Reading a minibinder interface on a GCN5-related N-acetyltransferase

The target is a GCN5-related N-acetyltransferase, possibly one domain of it; this family transfers acetyl groups from acetyl-CoA. The binder is a 69-residue minibinder. A structure prediction model produced every pose and every binding outcome described here; nothing was measured.

Target sequence: MKVVHVNAEAQRNACLARLCAEVYGQEAGLTPLVVFTGTCSVFFPQEAARLFAAVDGQGKPQALALLVLDEEGEGMAVTHACALDQADAQQRLISELTLKAPLRVEVDNAEQEAFYQKSGIKRWFGGVDGKRIGLGARHPAKSIRELAPTLVLDEALILRRFKHDPKAFEAAKQAFLKGLNDFPQSL
Starting design: LLLSLEEAEKYFDRQLEKLIRRDLDDEEDELERERRRRRRRRAQRLFGDGDGDDYERRDERWRRYFWRQ

Backbone model:
Amino acid sequence: MKVVHVNAEAQRNACLARLCAEVYGQEAGLTPLVVFTGTCSVFFPQEAARLFAAVDGQGKPQALALLVLDEEGEGMAVTHACALDQADAQQRLISELTLKAPLRVEVDNAEQEAFYQKSGIKRWFGGVDGKRIGLGARHPAKSIRELAPTLVLDEALILRRFKHDPKAFEAAKQAFLKGLNDFPQSL
Amino acid sequence: LLLSLEEAEKYFDRQLEKLIRRDLDDEEDELERERRRRRRRRAQRLFGDGDGDDYERRDERWRRYFWRQ
């Protein structure tokens, strides 16, 4: 299994749409579309985020991860990740990424924490609202106080645009659906 | 959790409709807040040009770790 940076625009957008569809359930409202739209229109053009895939011997995607930089150049967060066909592919993807780059993760529960520990994220701290933050071996921070904020999208602005601009909403929706339809079978 | 394309389109349409309906229920409070904002704002929006320096710095950060990817 091999890790690739998905950078070609059509493939990147398709993988991002699939990632959003995998990560969010039906209680998420418009969040999958808001995240998709903001990442494609703000983060990718500004090099604020990159999308990575684990692929099999035929180049078929088996796991996806979106990495977003922090504000200060210390590291990057895995903000979204999923496995596709092979259940262990997400762990293998995160394991390889954490060996190469200073990763940060934020988790909601002990099960998620255990998953990332198996993936090589070994240093853990308490965060806000009962969440925990894990740091990979290459992350230079030694305490929660040293962490720079992860870059964020203005999701409220995007959502407000969807409510007040029917053409913008329709365009975003069709781009998401095109991404799902065009999901690559080989990278 | 994946839906068919038709189901996904209907899902997003329903979610937007629900959100708009909720906002109409809150419209009176929003109008009052809008009056207050108008009084306070003579905003000239300050754009930083989302400039090539930020892009180039971020590209260098990625290349530090993923130089061939």

The starting design is a three-helix protein. In its modelled pose, helix 1 lies along a greasy groove, where its Leu5, Phe12, Leu16 and Leu19 meet target residues such as Leu30, Leu33, Phe169, Phe176 and Leu177. Its acids Glu9 and Asp13 pair with target Lys173. Helix 3 and the tail after it cover a second area: Tyr55, Arg58 and Trp62 sit around target Gln46 and Glu47, while Tyr65 and Phe66 reach target Lys100 and Ala101. Helix 2 makes no listed contact. This design is the first reference, and each variant is compared with the reference of the moment.

Q: The first variant is Leu3Ile/Phe12Thr/Arg61Tyr/Gln69Leu. Leu3 only grazes target Gln26, Phe12 fills a pocket of Leu30, Pro32, Leu33, Lys173 and Phe176, Arg61 pairs with Asp70, and Gln69 bonds to the backbone of Val3 and touches His5. What happens?
A: Computed binding goes down by a large margin, and the reference stays. The model finds no placement it trusts, so there are no new contacts to read. Threonine is probably too small and polar for the space Phe12 fills, but four edits came together and none can be singled out.

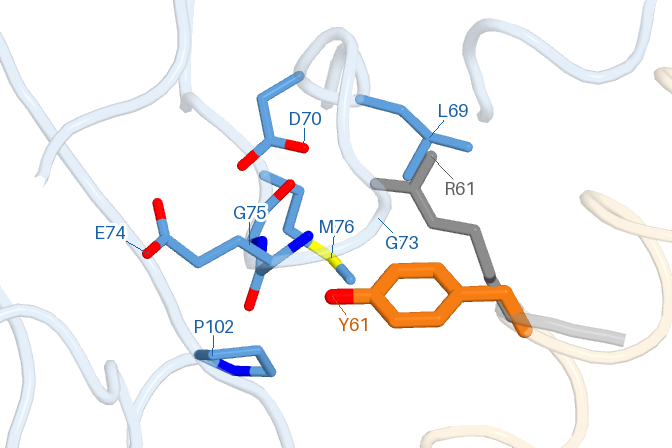
Arg61Tyr near target Leu69, Asp70, Gly73, Glu74, Gly75, Met76 and Pro102, with the old side chain gray, the new one orange and the target's residues blue. Each close-up shows one of several predicted models, with close polar atoms joined by dashes; the discussion ignores those that don't recur across predictions.

Q: Next comes Leu3Phe/Phe12Met/Leu19Ser/Gln69Ile, on the same reference. Leu19, on helix 1, lies against target Leu159 and Lys163; the other three positions are as before. Does this mix do any better than the reference?
A: Computed binding holds about level, so the reference stays. Met12 still meets Leu30, Leu33, Lys173 and Phe176, and adds Leu177. Ser19 swaps its greasy contact for a hydrogen bond to Lys163, Phe3 settles on Gln26, and Ile69 touches Val3, Val4, His5, Phe52 and Lys100. Methionine is also large and greasy, which may be why position 12 keeps its grip.

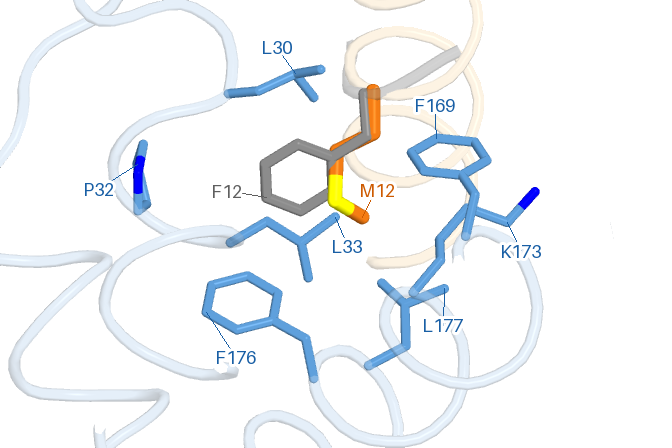
Phe12Met near target Leu30, Pro32, Leu33, Phe169, Lys173, Phe176 and Leu177.

Q: What if Ile20Trp/Gly50Pro is tried? Ile20, on helix 1, makes only slight contact with target Lys163, and Gly50, in the loop between helices 2 and 3, touches nothing on the target.
A: Computed binding is essentially unchanged, and the reference stays. Trp20 still only brushes Lys163, while Pro50 touches Gln46. Nearby, Arg64 and Tyr65 both engage Glu74. The larger ring at position 20 seems to find little extra surface to cover.

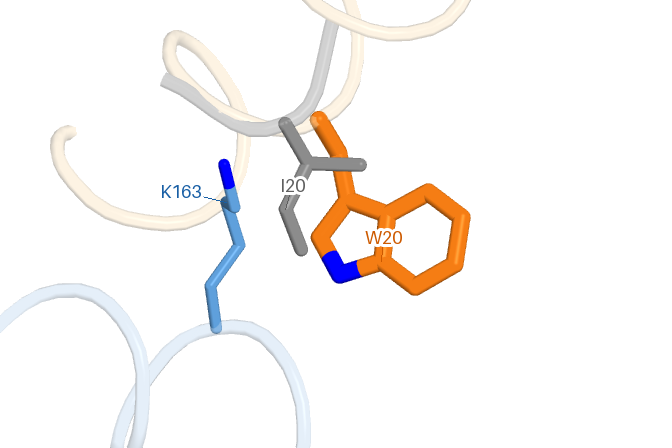
Ile20Trp near target Lys163.

Q: Leu5Phe/Leu19Phe puts two aromatic rings on helix 1. Leu5 touches target Leu177, Leu180 and Asn181; Leu19 touches Leu159 and Lys163. Do bigger greasy groups help?
A: Computed binding goes down, and the reference stays. Phe19 keeps both of its neighbors, but Phe5 keeps only Leu177. Glu9 also loses its hydrogen bond to Gln174, and Phe12 its contact with Leu30. Phenylalanine may be too bulky to sit at position 5 as leucine does, though the pair was not separated.

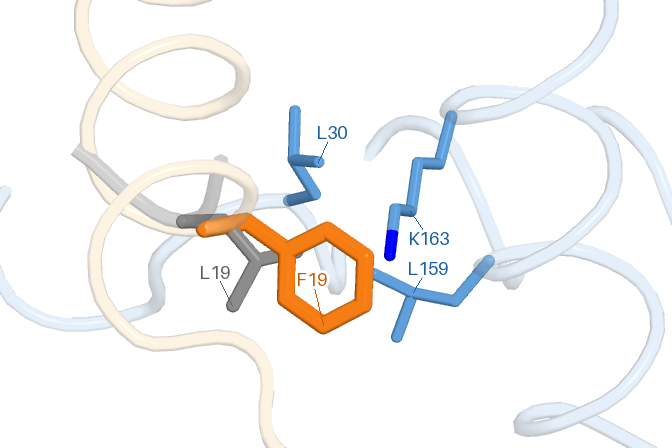
Leu19Phe near target Leu30, Leu159 and Lys163.

Q: The next variant is Leu1Met/Glu9Asp/Leu16Phe/Arg35Glu. Leu1 touches target Gln26. Glu9 pairs with Lys173 and bonds to Gln174, but lies close to the like-charged Glu170. Leu16 sits among Leu30, Phe162, Lys163 and Phe169, and Arg35, on helix 2, touches nothing. Which way does this go?
A: Computed binding goes up, and this variant becomes the new reference. Asp9 keeps the salt bridge with Lys173 and is no longer listed near Glu170. Phe16 now lies against Phe162, Pro166 and Phe169, Met1 forms a backbone-to-backbone hydrogen bond with Tyr24, and Glu35 remains free of the target. An aromatic ring plausibly suits the aromatic surroundings of position 16, but the four edits share the credit.

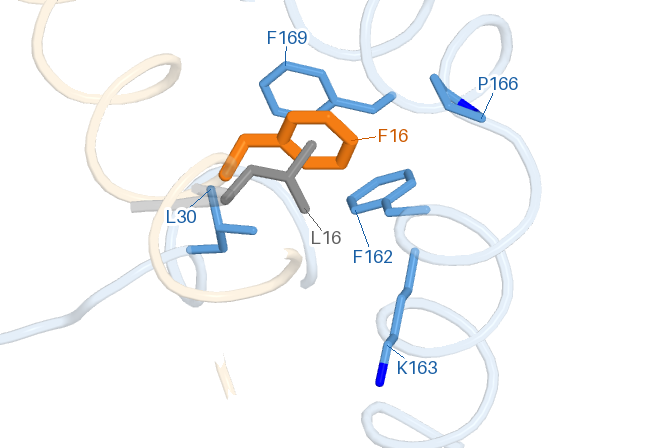
Leu16Phe near target Leu30, Phe162, Lys163, Pro166 and Phe169.

Q: From this new reference, consider Leu19Tyr/Arg33Ala. Leu19 now touches target Leu30, Leu159 and Lys163; Arg33, on helix 2, has no target contact. Is a hydroxyl useful at position 19?
A: Computed binding barely moves, and the reference stays. Tyr19 keeps all three neighbors and its side chain adds a hydrogen bond to the backbone of Leu159, while Ala33 contacts nothing. Tyrosine, being both greasy and polar, appears to be tolerated here without a predicted gain.

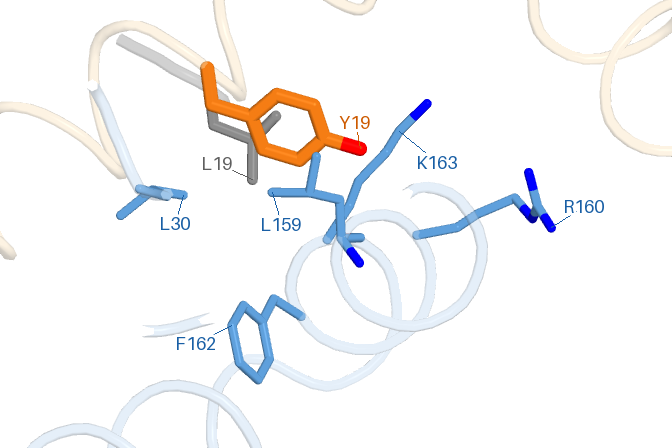
Leu19Tyr near target Leu30, Leu159, Arg160, Phe162 and Lys163.

Q: Tyr55Gly/Tyr65Asn strips two rings from helix 3. Tyr55 lies against target Pro45, Gln46 and Glu47 and bonds to Glu47. Tyr65 bonds to Glu74 and covers Met76, Lys100, Ala101 and Pro102. How much do they matter?
A: Computed binding goes down, so the reference stays. Neither new residue holds a target contact, the binder settles in a different position, and Arg58 loses its hold on Gln46, Glu47 and Ala48. Glycine has no side chain and asparagine a short polar one, so neither can replace the surface a tyrosine covers.

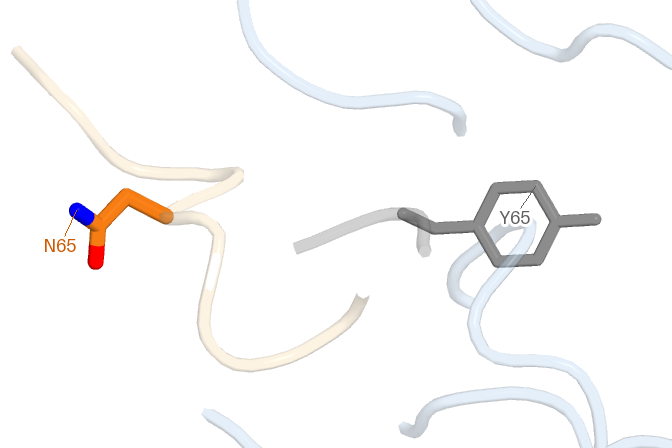
Tyr65Asn, with the old binder laid onto the new pose and no target residue close enough to be drawn.

Q: Would a greasy but non-aromatic residue serve at position 65? The variant is Ala8Phe/Tyr65Ile. Ala8, on helix 1, lies just within reach of target Leu177 and Leu180; Tyr65 has the contacts just described.
A: Computed binding goes down again, and the reference is kept. Phe8 does gain contact with Ala21 and Leu180. Ile65, however, keeps only Ala101 and Pro102, and neighboring Arg61 loses Leu69 and its hydrogen bonds to the backbone of Asp70 and Gly75. Isoleucine cannot make tyrosine's hydrogen bond to Glu74, which may contribute.

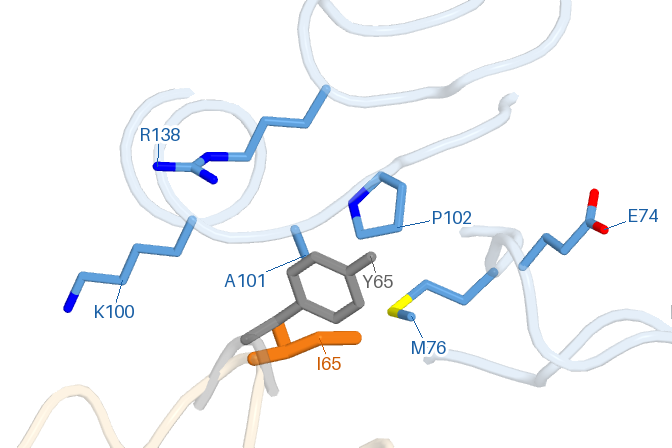
Tyr65Ile near target Glu74, Met76, Lys100, Ala101, Pro102 and Arg138.

Q: Now Asp9Lys/Arg36Trp/Arg61Glu/Phe66His. Asp9 pairs with target Lys173 and touches Leu177. Arg36, on helix 2, is just in reach of Ala156. Arg61 touches Leu69 and bonds to the backbone of Asp70, Gly73 and Gly75. Phe66, in the tail, is surrounded by Phe52, Leu67, Met76, Leu97, Lys100 and Ala101. What does the model say?
A: Computed binding goes down, and the reference stays. Lys9 now faces Lys173, charge against like charge, which probably costs something. Trp36 and Glu61 touch nothing, His66 has only slight contact with Val42, and the binder moves enough for Tyr55 to lose its contacts too. The separate costs cannot be divided.

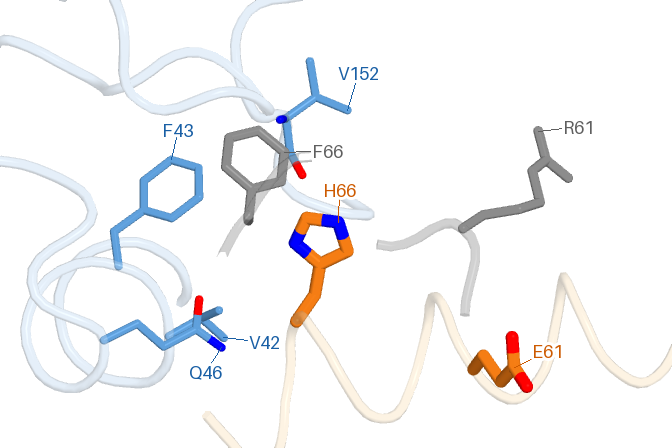
Phe66His and Arg61Glu near target Val42, Phe43, Gln46 and Val152, with the old binder laid onto the new pose.

Q: Ala43His/Gly50Pro edits helix 2 and the loop after it. Neither Ala43 nor Gly50 touches the target in the reference. Can edits at such quiet positions matter?
A: Computed binding goes up, and this variant is carried forward as the reference. His43 reaches Val42, Leu153 and Asp154, while Pro50 makes no target contact. Leu19 and Ile20 also gain backbone hydrogen bonds to Lys163. Histidine is larger than alanine and so can cover surface alanine cannot reach, though the loop edit may contribute as well.

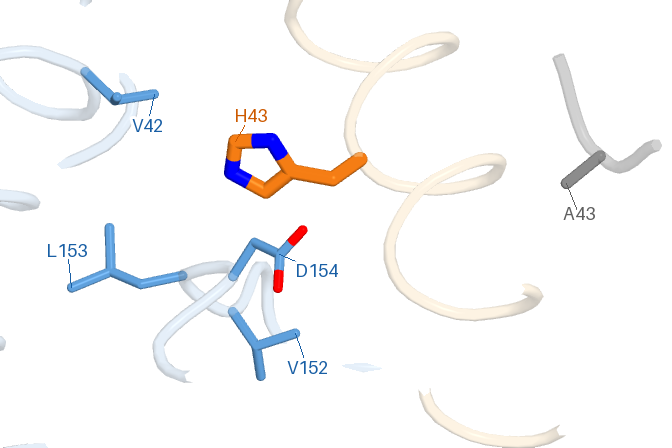
Ala43His near target Val42, Val152, Leu153 and Asp154, with the old binder laid onto the new pose.

Q: Tyr65His/Phe66Tyr changes two neighboring rings. Tyr65 still bonds to target Glu74 and covers Met76, Lys100, Ala101 and Pro102; Phe66 sits among Phe52, Leu67, Leu97, Lys100 and Ala101. Do other aromatics fit?
A: Computed binding goes down sharply, and the reference stays. His65 loses all contact. Tyr66 leaves its greasy neighbors for Glu74 and Pro102, and the pose shifts. New salt bridges, Glu34 with Arg160 and Arg63 with Glu47, do not make up for it. Tyrosine's polar hydroxyl may suit the mostly greasy site of Phe66 poorly.

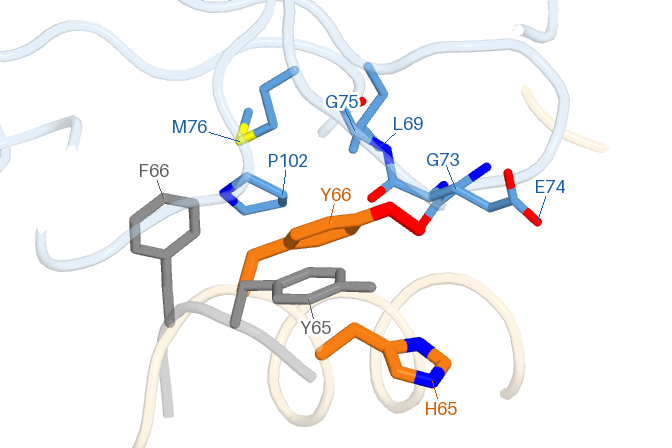
Phe66Tyr and Tyr65His near target Leu69, Gly73, Glu74, Gly75, Met76 and Pro102, with the old binder laid onto the new pose.

Q: What of Gln15Glu/Arg36Glu/Leu46Thr/Phe47Pro? Gln15 touches target Gly29 and Leu30. On helix 2, Arg36 lies by Ala156 and like-charged Arg160, Leu46 meets Glu71 and Leu151, and Phe47 covers Val42, Phe43, Gln46, Ala48 and Leu151.
A: Computed binding goes down, and the reference holds. Glu15 keeps its neighbors, but the other three new residues touch nothing, and the backbone bonds of Leu19 and Ile20 to Lys163 disappear. Threonine and proline offer less greasy surface than leucine and phenylalanine, a likely part of the loss.

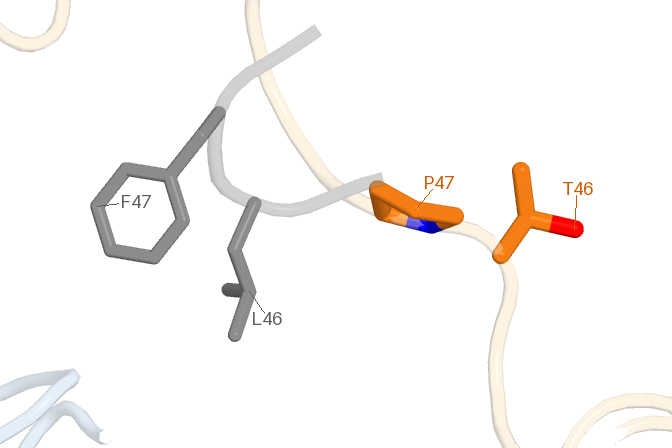
Phe47Pro and Leu46Thr, with the old binder laid onto the new pose and no target residue close enough to be drawn.

Q: Leu19Tyr returns in Leu19Tyr/Leu24Gly/Phe47Pro/Arg61Ala. Leu19 now also touches target Phe162, Leu24 touches Arg160 and Lys163, and Phe47 and Arg61 hold the contacts already described. Where does this land?
A: Computed binding goes down, and the reference remains. Tyr19 again bonds to the backbone of Leu159 but loses Phe162. Gly24 touches nothing, Pro47 and Ala61 have only slight contact, and Asp25 loses its salt bridge with Arg160. Three of the edits cut away side chain, which probably leaves surface uncovered.

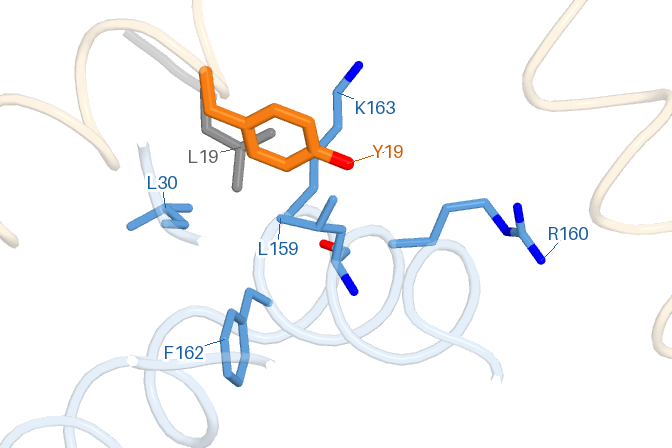
Leu19Tyr near target Leu30, Leu159, Arg160, Phe162 and Lys163.

Q: Ala8Val/Phe47Tyr looks milder. Ala8 is just in reach of target Leu177 and Leu180, and Phe47 sits in its greasy patch. Is one hydroxyl at position 47 acceptable?
A: Computed binding goes down by a wide margin, and the reference stays. Val8 gains firm contact with Phe176, Leu177 and Leu180, yet Tyr47 loses every contact Phe47 had. The added polar group may be unwelcome in that patch, though the valine was not tested alone.

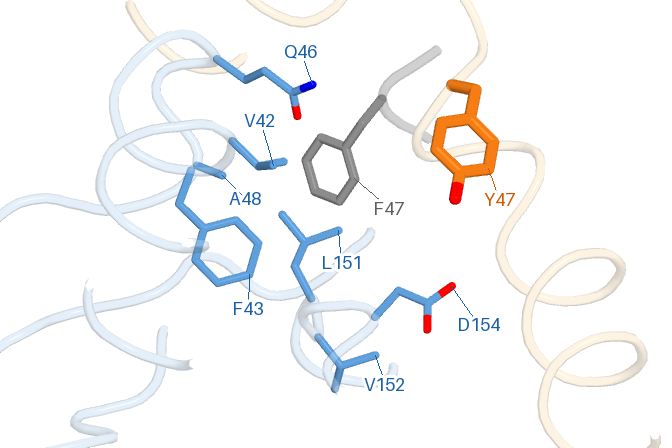
Phe47Tyr near target Val42, Phe43, Gln46, Ala48, Leu151, Val152 and Asp154.

Q: Leu5Thr/Arg58Gln shortens two side chains. Leu5 touches target Leu177, Leu180 and Asn181; Arg58 bonds to the backbone of Gln46 and lies on Glu47, Ala48 and Leu69. Is enough left?
A: Computed binding falls a long way, and the reference stays. Thr5 gains a hydrogen bond to Asn181 but loses Leu180. Gln58 keeps Glu47 and Leu69 but loses Ala48 and the bond to Gln46. Lost reach and charge at 58 may matter, but these contacts alone do not explain so large a drop.

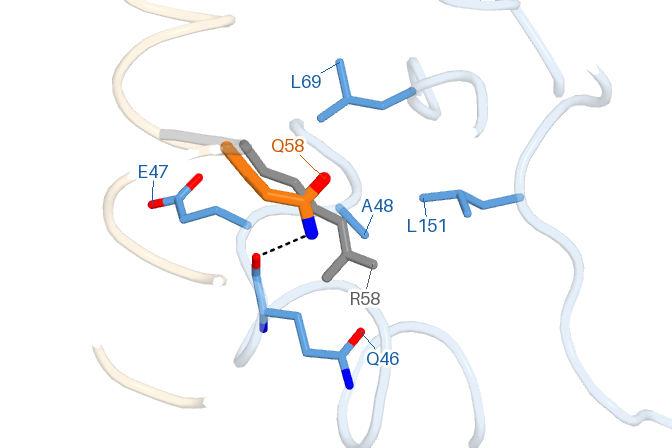
Arg58Gln near target Gln46, Glu47, Ala48, Leu69 and Leu151.

Q: Asp25Glu/Arg36Lys keeps both charges. Asp25, in the loop after helix 1, pairs with target Arg160, and Arg36 lies against Ala156 and Arg160. Is charge all that counts?
A: Computed binding drops heavily, and the reference stays. Neither Glu25 nor Lys36 holds a contact, and Leu19 and Ile20 lose their backbone bonds to Lys163. Since charge is unchanged, side-chain length and shape presumably matter, but the size of the fall goes beyond what the contacts show.

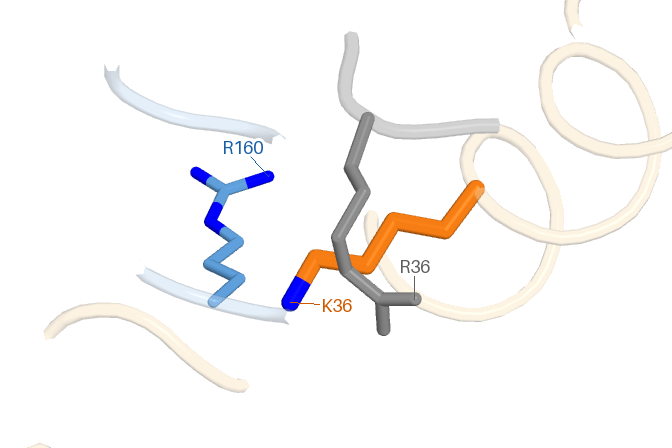
Arg36Lys near target Arg160, with the old binder laid onto the new pose.

The best design overall is therefore the Ala43His/Gly50Pro variant, built on Leu1Met/Glu9Asp/Leu16Phe/Arg35Glu. Its computed binding is far above that of the starting design.

Final design: MLLSLEEADKYFDRQFEKLIRRDLDDEEDELEREERRRRRRRHQRLFGDPDGDDYERRDERWRRYFWRQ

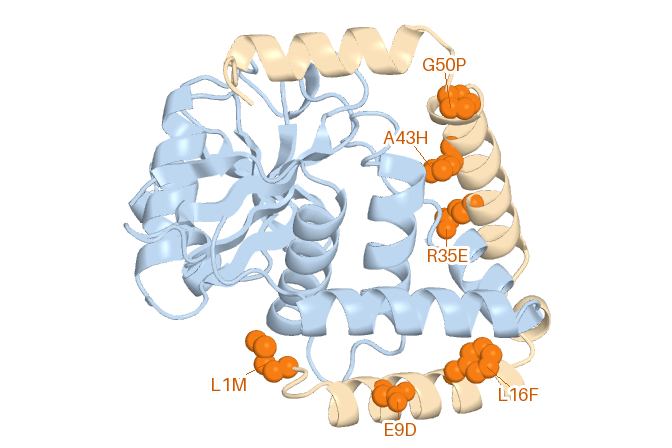
The whole final complex, with the target pale blue, the binder pale orange and the side chains that differ from the start as orange spheres.

What does this target want from a binder? The predictions favor a greasy face on helix 1: leucine at 5, phenylalanine at 12 (methionine also held level), phenylalanine at 16, and leucine at 19, where tyrosine and serine each appeared in a variant that held level. They favor an acid at 9, facing Lys173, and not a lysine. On helix 2 they favor histidine at 43 and phenylalanine at 47; proline and tyrosine at 47 both came with losses. On helix 3 and the tail they favor tyrosine at 55 and 65, arginine at 58 and 61, and phenylalanine at 66. Every replacement tried at those five positions came in a variant that fell. Trp62 has many contacts but was never edited. What to avoid is trimming these side chains, adding polar groups where the surroundings are greasy, and assuming that a residue of equal charge will do at 25 or 36. Most edits were made together, so these remain leanings of the model, not proven rules.